# A minibinder against Burkholderia inhibitor of vertebrate lysozyme

The target is the inhibitor of vertebrate lysozyme from Burkholderia. Its site combines an exposed strand with neighboring helices and loops, and the binder is a 64-residue minibinder with three helices and a short strand.

Target sequence: MSLKISLLAVAVLSIGGQVGQFAWADEAAKADPQSFSAIASNHDAAAAFAAMKKGHRLPDWVARGGTESPANTVSFGGHDVYVMSACKPHDCGAQRIAVMYDPQAKRMVGVLSVVDPKHDVEKLTWLNIGGDNESIDGRTILYAALTGSLENHPGAFSYK

Starting binder: MSDEGREKAKAKMAEFLVNPEVLVTKEEARLFVQMLQEPSPVLLENLKEVRAMAIEAEAEMKRQ

Predicted starting complex, target first:
Amino acid sequence: MSLKISLLAVAVLSIGGQVGQFAWADEAAKADPQSFSAIASNHDAAAAFAAMKKGHRLPDWVARGGTESPANTVSFGGHDVYVMSACKPHDCGAQRIAVMYDPQAKRMVGVLSVVDPKHDVEKLTWLNIGGDNESIDGRTILYAALTGSLENHPGAFSYK
Amino acid sequence: MSDEGREKAKAKMAEFLVNPEVLVTKEEARLFVQMLQEPSPVLLENLKEVRAMAIEAEAEMKRQ
């Protein structure tokens, strides 16, 4: 199996202004998350993630941090939402998670993918998403994030 | 992959998106990835078809 993954873009942040930087840095640190690990650093996103997982038991690696893919911004429901994903360290083909965060609604939806190696099947667990046609679009975005298609074709997944 | 196999993969993906009880084999999942990595405009047409199938499948499930 050949997996083609785009090179990660590494942005080197140059030195910025110093005046008031602790206060401004705290406000900038509350900017919308751009990576799966950044969710915990944003109060609203962390609360949305906790609400999303309610009633589900996620694998332990999710809380400890996984191997992240680059975040994507998607047009969904008339505004920008942020799609972030991670996979189980050293076993990315076995367990993967993707989430989509709406910063206006302060709502997160997601999907957990688990491949059972003994039965060679993939099972999806949908997190806080379902019940209408808009849910189908959101589920499609989330699955595309799991497969790398969202990263490779971000313009294909625009739902106004 | 044959045209028939491609159409079967689209239908299975649509079912997979709407029914959490559906299990997908590793080979079927590989076909989903393959379909989702096609260049535009093929990818856009695949997404449109899968979406239409998924909408219909979800409506059918709600009628039961």

Every structure and binding effect here is predicted by computation, not measured. Each design makes one substitution in the incumbent, the best binder so far. Site residues, from D120 to F157, belong to the target; residues numbered up to 64 belong to the binder.

## Helices 1 and 3

The binder is changed by F16I, in helix 1, and predicted binding is enhanced. F16 lies against target E122, L124 and Y143. I16 retains only L124 from that group, but its backbone hydrogen-bonds to target W126. Binder P20 also gains a backbone bond with W126, and E21 meets target T125. The smaller side chain may let this stretch settle against the target strand. F16I is carried forward.

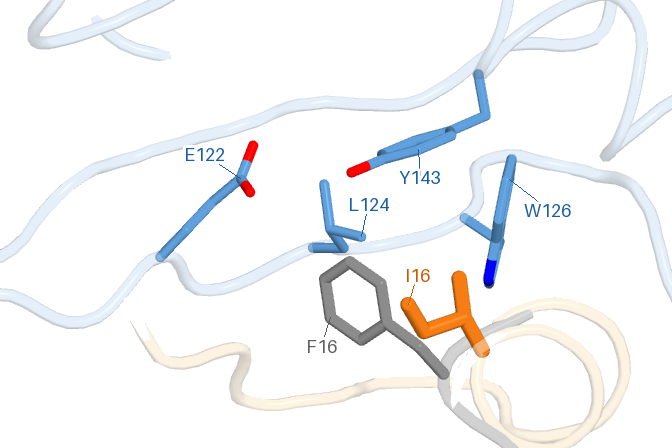
F16I beside target E122, L124, W126 and Y143, with the old side chain gray, the new one orange and target residues blue. Each close-up shows one of several predicted models, with close polar atoms joined by dashes; the text follows the consensus of the predictions, so the two can differ.

The computed verdict on R51K, in helix 3: binding is much worsened. Lysine preserves arginine's packing and salt bridge with target D137, but binder V18 loses target I136 and binder E58 loses target G131. Positive charge alone seems insufficient, and arginine's longer reach may help position the helix. R51 stays.

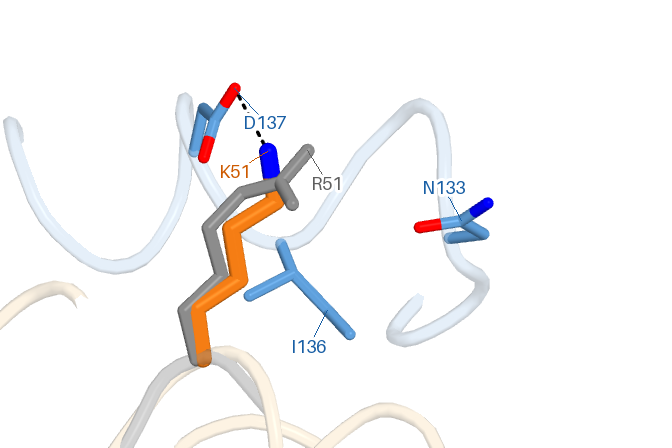
R51K with target N133, I136 and D137.

I16V is predicted to be favorable for binding. Valine keeps the backbone hydrogen bond to target W126, while both this position and binder V24 lose their packing against target L124. These contacts do not explain the gain. The V16 design becomes the incumbent.

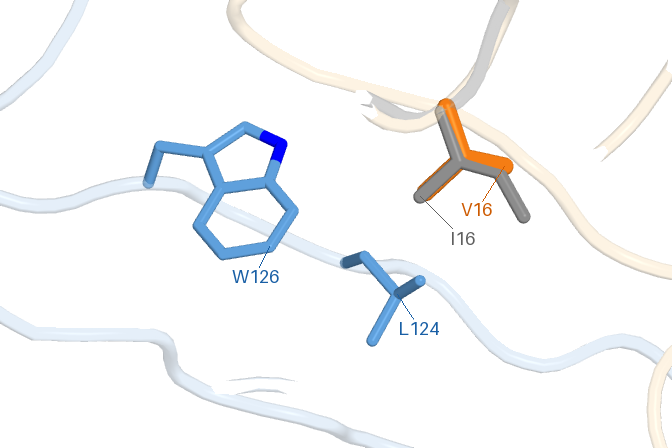
I16V with target L124 and W126.

## Helix 2 and the paired strands

The Q37V variant is one to drop, as it is expected to bind the target worse. In helix 2, Q37 hydrogen-bonds to target N152, whereas valine only grazes target H153. Binder L36 picks up target T147, but this apparently does not make up for losing the polar amide.

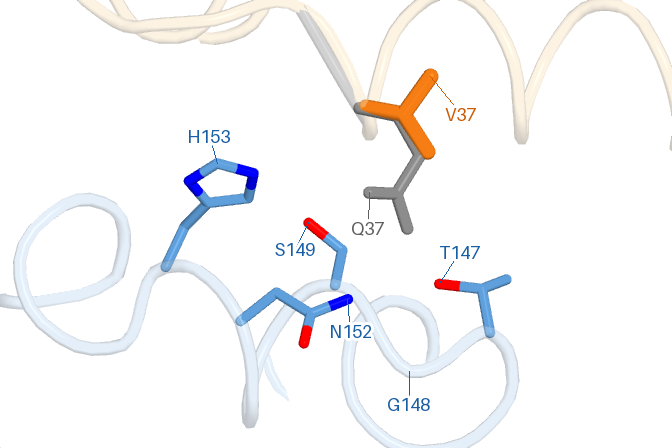
Q37V with target T147, G148, S149, N152 and H153.

Next under evaluation is L23D, and the result is modelled to bind about as tightly as the incumbent. On the binder's strand, L23 rests against target K123. Aspartate forms a salt bridge with that lysine and touches target V121, while binder L36 loses target F157. The new charge pair brings no net benefit, perhaps because water competes for it. L23 is retained.

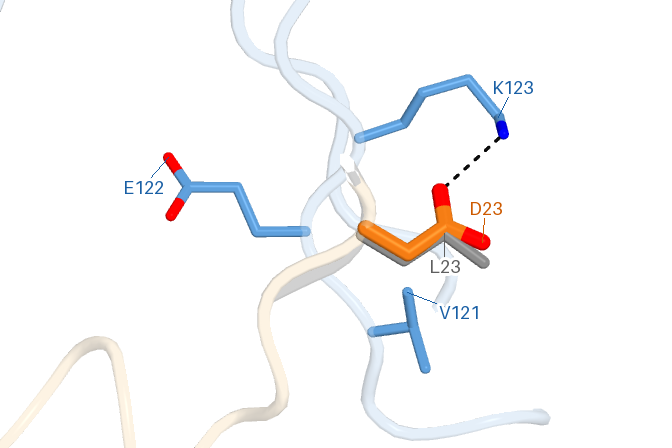
L23D with target V121, E122 and K123.

Changing the binder by V33N has no net effect on predicted binding. V33, in helix 2, sits against target T147, which asparagine scarcely reaches. That small contact seems to contribute little, and the incumbent stands.

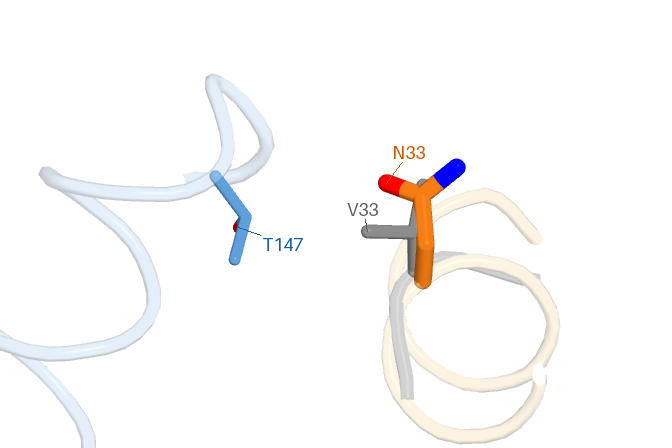
V33N with target T147.

The verdict on L23E: predicted binding holds steady. Glutamate lies along target K123 as leucine does, with no salt bridge. Binder V22 gains target L124, and binder E21 loses its packing with K123. Position 23 appears to tolerate either acid without profiting from it, so leucine remains.

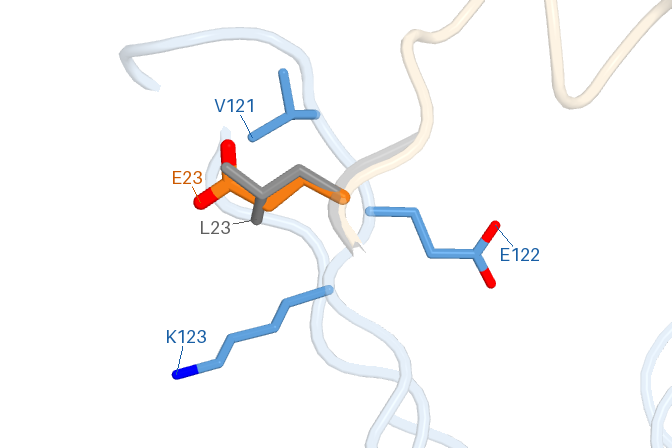
L23E with target V121, E122 and K123.

## Around target E122 and Y143

V16L is computed to be neutral for binding. Leucine keeps valine's backbone bond to target W126 and adds packing against L124, W126 and Y143. Elsewhere, binder E21 loses its hydrogen bond to target T125, and binder L36 loses F157. The gains and losses may cancel, and V16 stays.

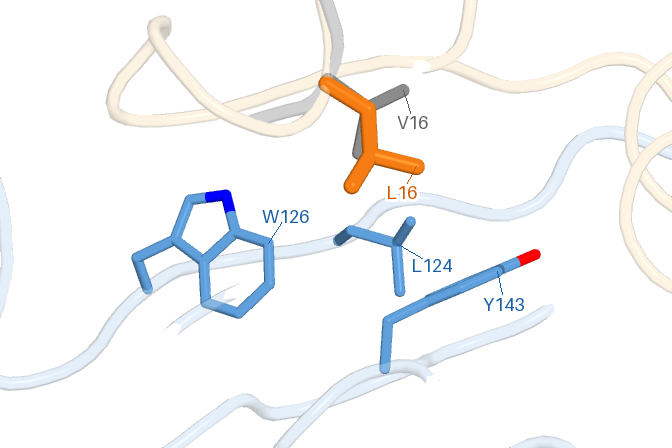
V16L with target L124, W126 and Y143.

The V24E variant is dropped, with far worse predicted binding. The backbone pairing of this strand position with target E122 survives, but the new carboxylate sits close to that of E122. Repulsion is the likely cost, along with lost contacts to target T125, I136 and F157. A hydrogen bond from E24 to target Y143 and a salt bridge from binder K26 to target D120 do not rescue it.

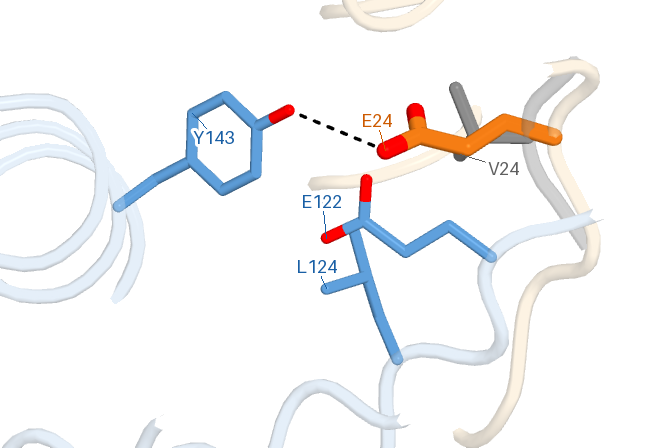
V24E with target E122, L124 and Y143.

With V16E under evaluation, the result is a far looser predicted binder than the incumbent. Glutamate touches target L124 but also brings negative charge near E122. The backbone bond from position 16 to target W126 disappears, as do those from binder N19 to W126 and R139 and from P20 to W126. Repulsion plausibly displaces this whole stretch, and the substitution is discarded.

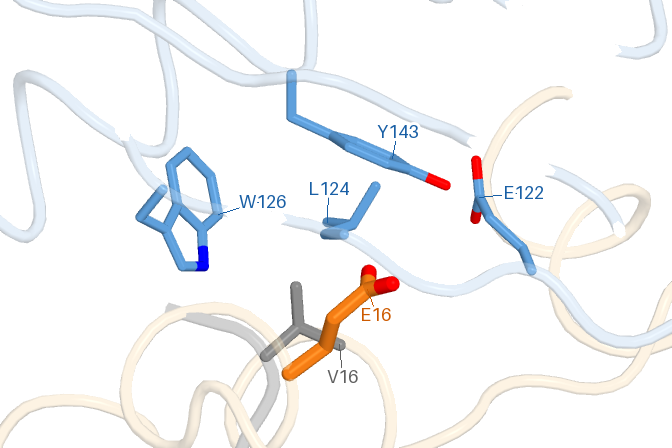
V16E with target E122, L124, W126 and Y143.

The binder is changed by L36I, in helix 2, and predicted binding is impaired. Both isomers contact target Y143 and make a backbone hydrogen bond to S149, but isoleucine leans on S149 in place of F157. Neutral designs also lose the F157 contact, so that alone is a poor explanation. Branching next to the backbone may suit this helical position less well. L36 is kept.

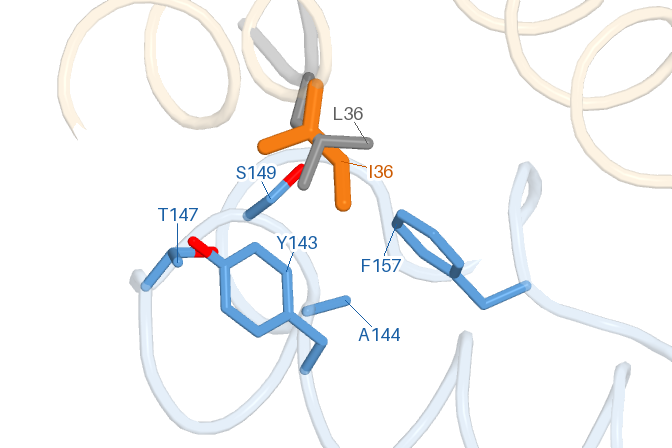
L36I with target Y143, A144, T147, S149 and F157.

## The faces of helices 2 and 3

The verdict on A54L: computed binding is much worsened. A54, in helix 3, fits against target I136. With leucine, no reliable arrangement of the complex emerges, so there are no new contacts to interpret. The likely inference is that the larger side chain has no room, and alanine stays.

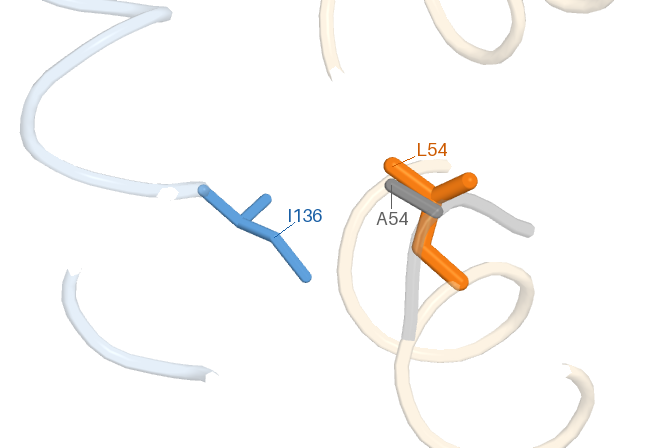
A54L with target I136.

K26Y is expected to be neutral for binding. Early in helix 2, tyrosine gives up lysine's packing against target D120 but preserves their backbone-to-backbone hydrogen bond. The main chain may matter more here than the side chain. The incumbent is unchanged.

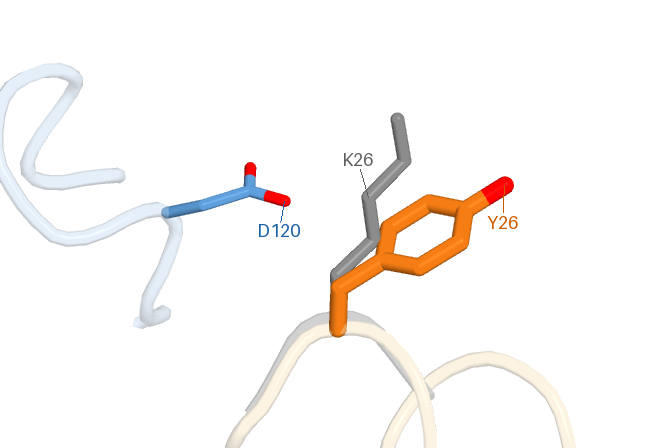
K26Y with target D120.

The E58T variant is set aside, since it is modelled to bind worse. E58 reaches from helix 3 to target G131, in a loop. The shorter threonine loses that contact and only brushes target I136, which binder V18 also leaves. Reduced reach, or threonine's weaker preference for helices, could be responsible.

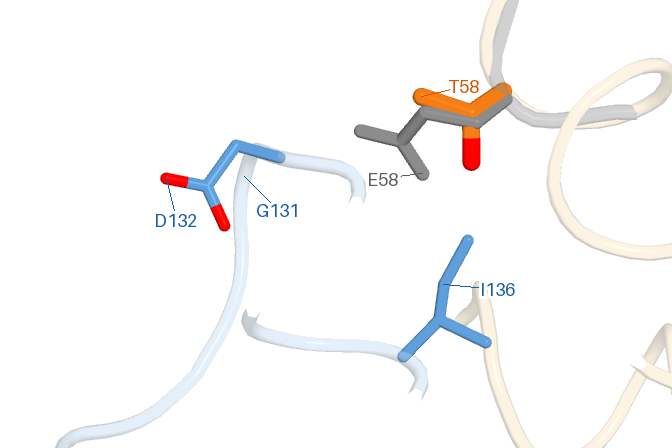
E58T with target G131, D132 and I136.

Evaluating E58R gives a binder predicted to be about as tight as the incumbent. Arginine keeps contact with target G131, extends to D132 and N133, and hydrogen-bonds to N133 and the G131 backbone. Binder K62, however, loses its own bond to G131, so arginine may largely be taking over a neighbor's role. A long side chain of either charge seems acceptable, and E58 remains.

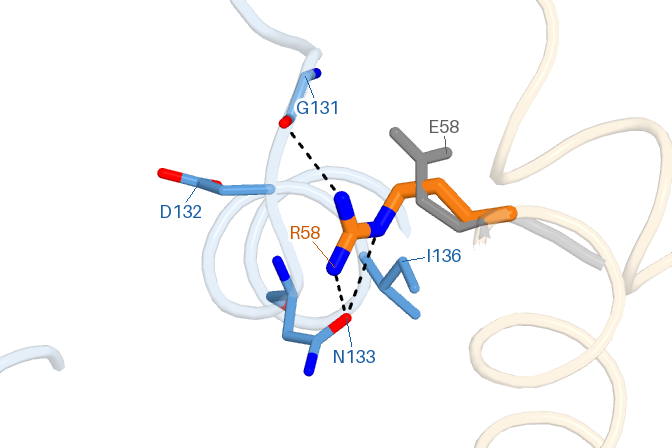
E58R with target G131, D132, N133 and I136.

The binder is changed by R51K again, now with V16 present, and predicted binding is impaired. The penalty is less severe than with I16. Once more the salt bridge to target D137 persists while binder V18 and E58 lose their partners, and here L36 also loses target F157. This supports a role for arginine's shape, and R51 is retained.

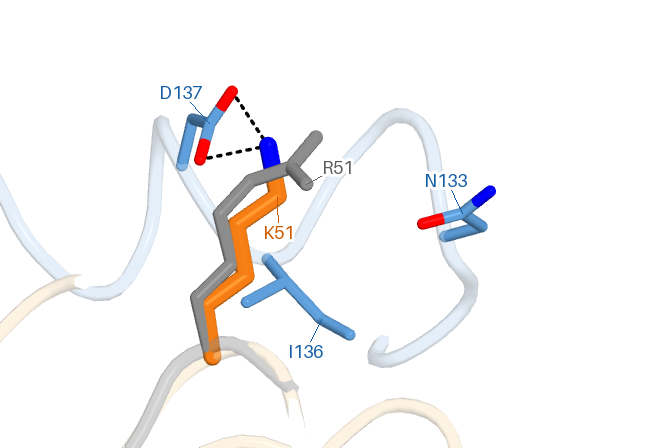
R51K with target N133, I136 and D137.

The verdict on F32T, in helix 2: predicted binding is improved. F32 presses against target Y143, whereas threonine hydrogen-bonds to it. Binder V16 now reaches Y143, and V22 and V24 close onto target L124, although V18, E21 and L36 lose contacts with I136, T125 and F157, respectively. Removing the ring may let neighbors approach while the hydroxyl gives the tyrosine a polar partner. F32T is carried forward.

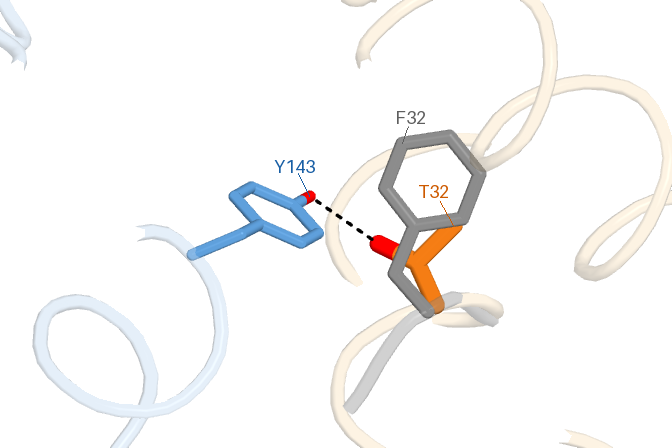
F32T with target Y143.

## The whole interface

The best design carries F16V, reached through isoleucine, and F32T. Its predicted binding is far better than that of the start, and its interface is modelled with confidence.

Final binder: MSDEGREKAKAKMAEVLVNPEVLVTKEEARLTVQMLQEPSPVLLENLKEVRAMAIEAEAEMKRQ

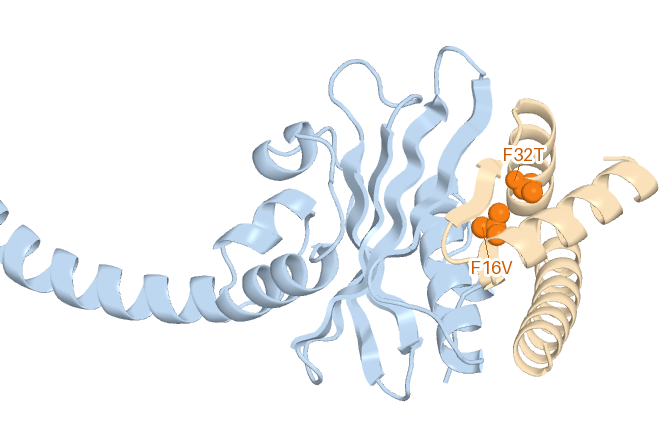
The final complex, with the target pale blue, the binder pale orange and the side chains changed by F16V and F32T as orange spheres.

The predictions favor a binder that pairs its backbone with the target strand, through P20, V22 and V24 against W126, L124 and E122. Position 16 does best with a modest aliphatic side chain, valine or leucine. Around target Y143, they favor small, polar threonine over phenylalanine at 32 and leucine over isoleucine at 36, with hydrogen-bonding glutamine nearby at 37. Helix 3 calls for arginine at 51 against target D137, small alanine at 54 against I136, and a long side chain at 58 to reach G131. Binder M13, L17, L43, L44, L47 and I55 supply further hydrophobic contact, though no substitution tests them.

Positions 23, 26 and 33 tolerate the alternatives tried. The changes most strongly disfavored by the predictions are negative charge at 16 or 24 beside target E122, added bulk at 54, and lysine in place of arginine at 51.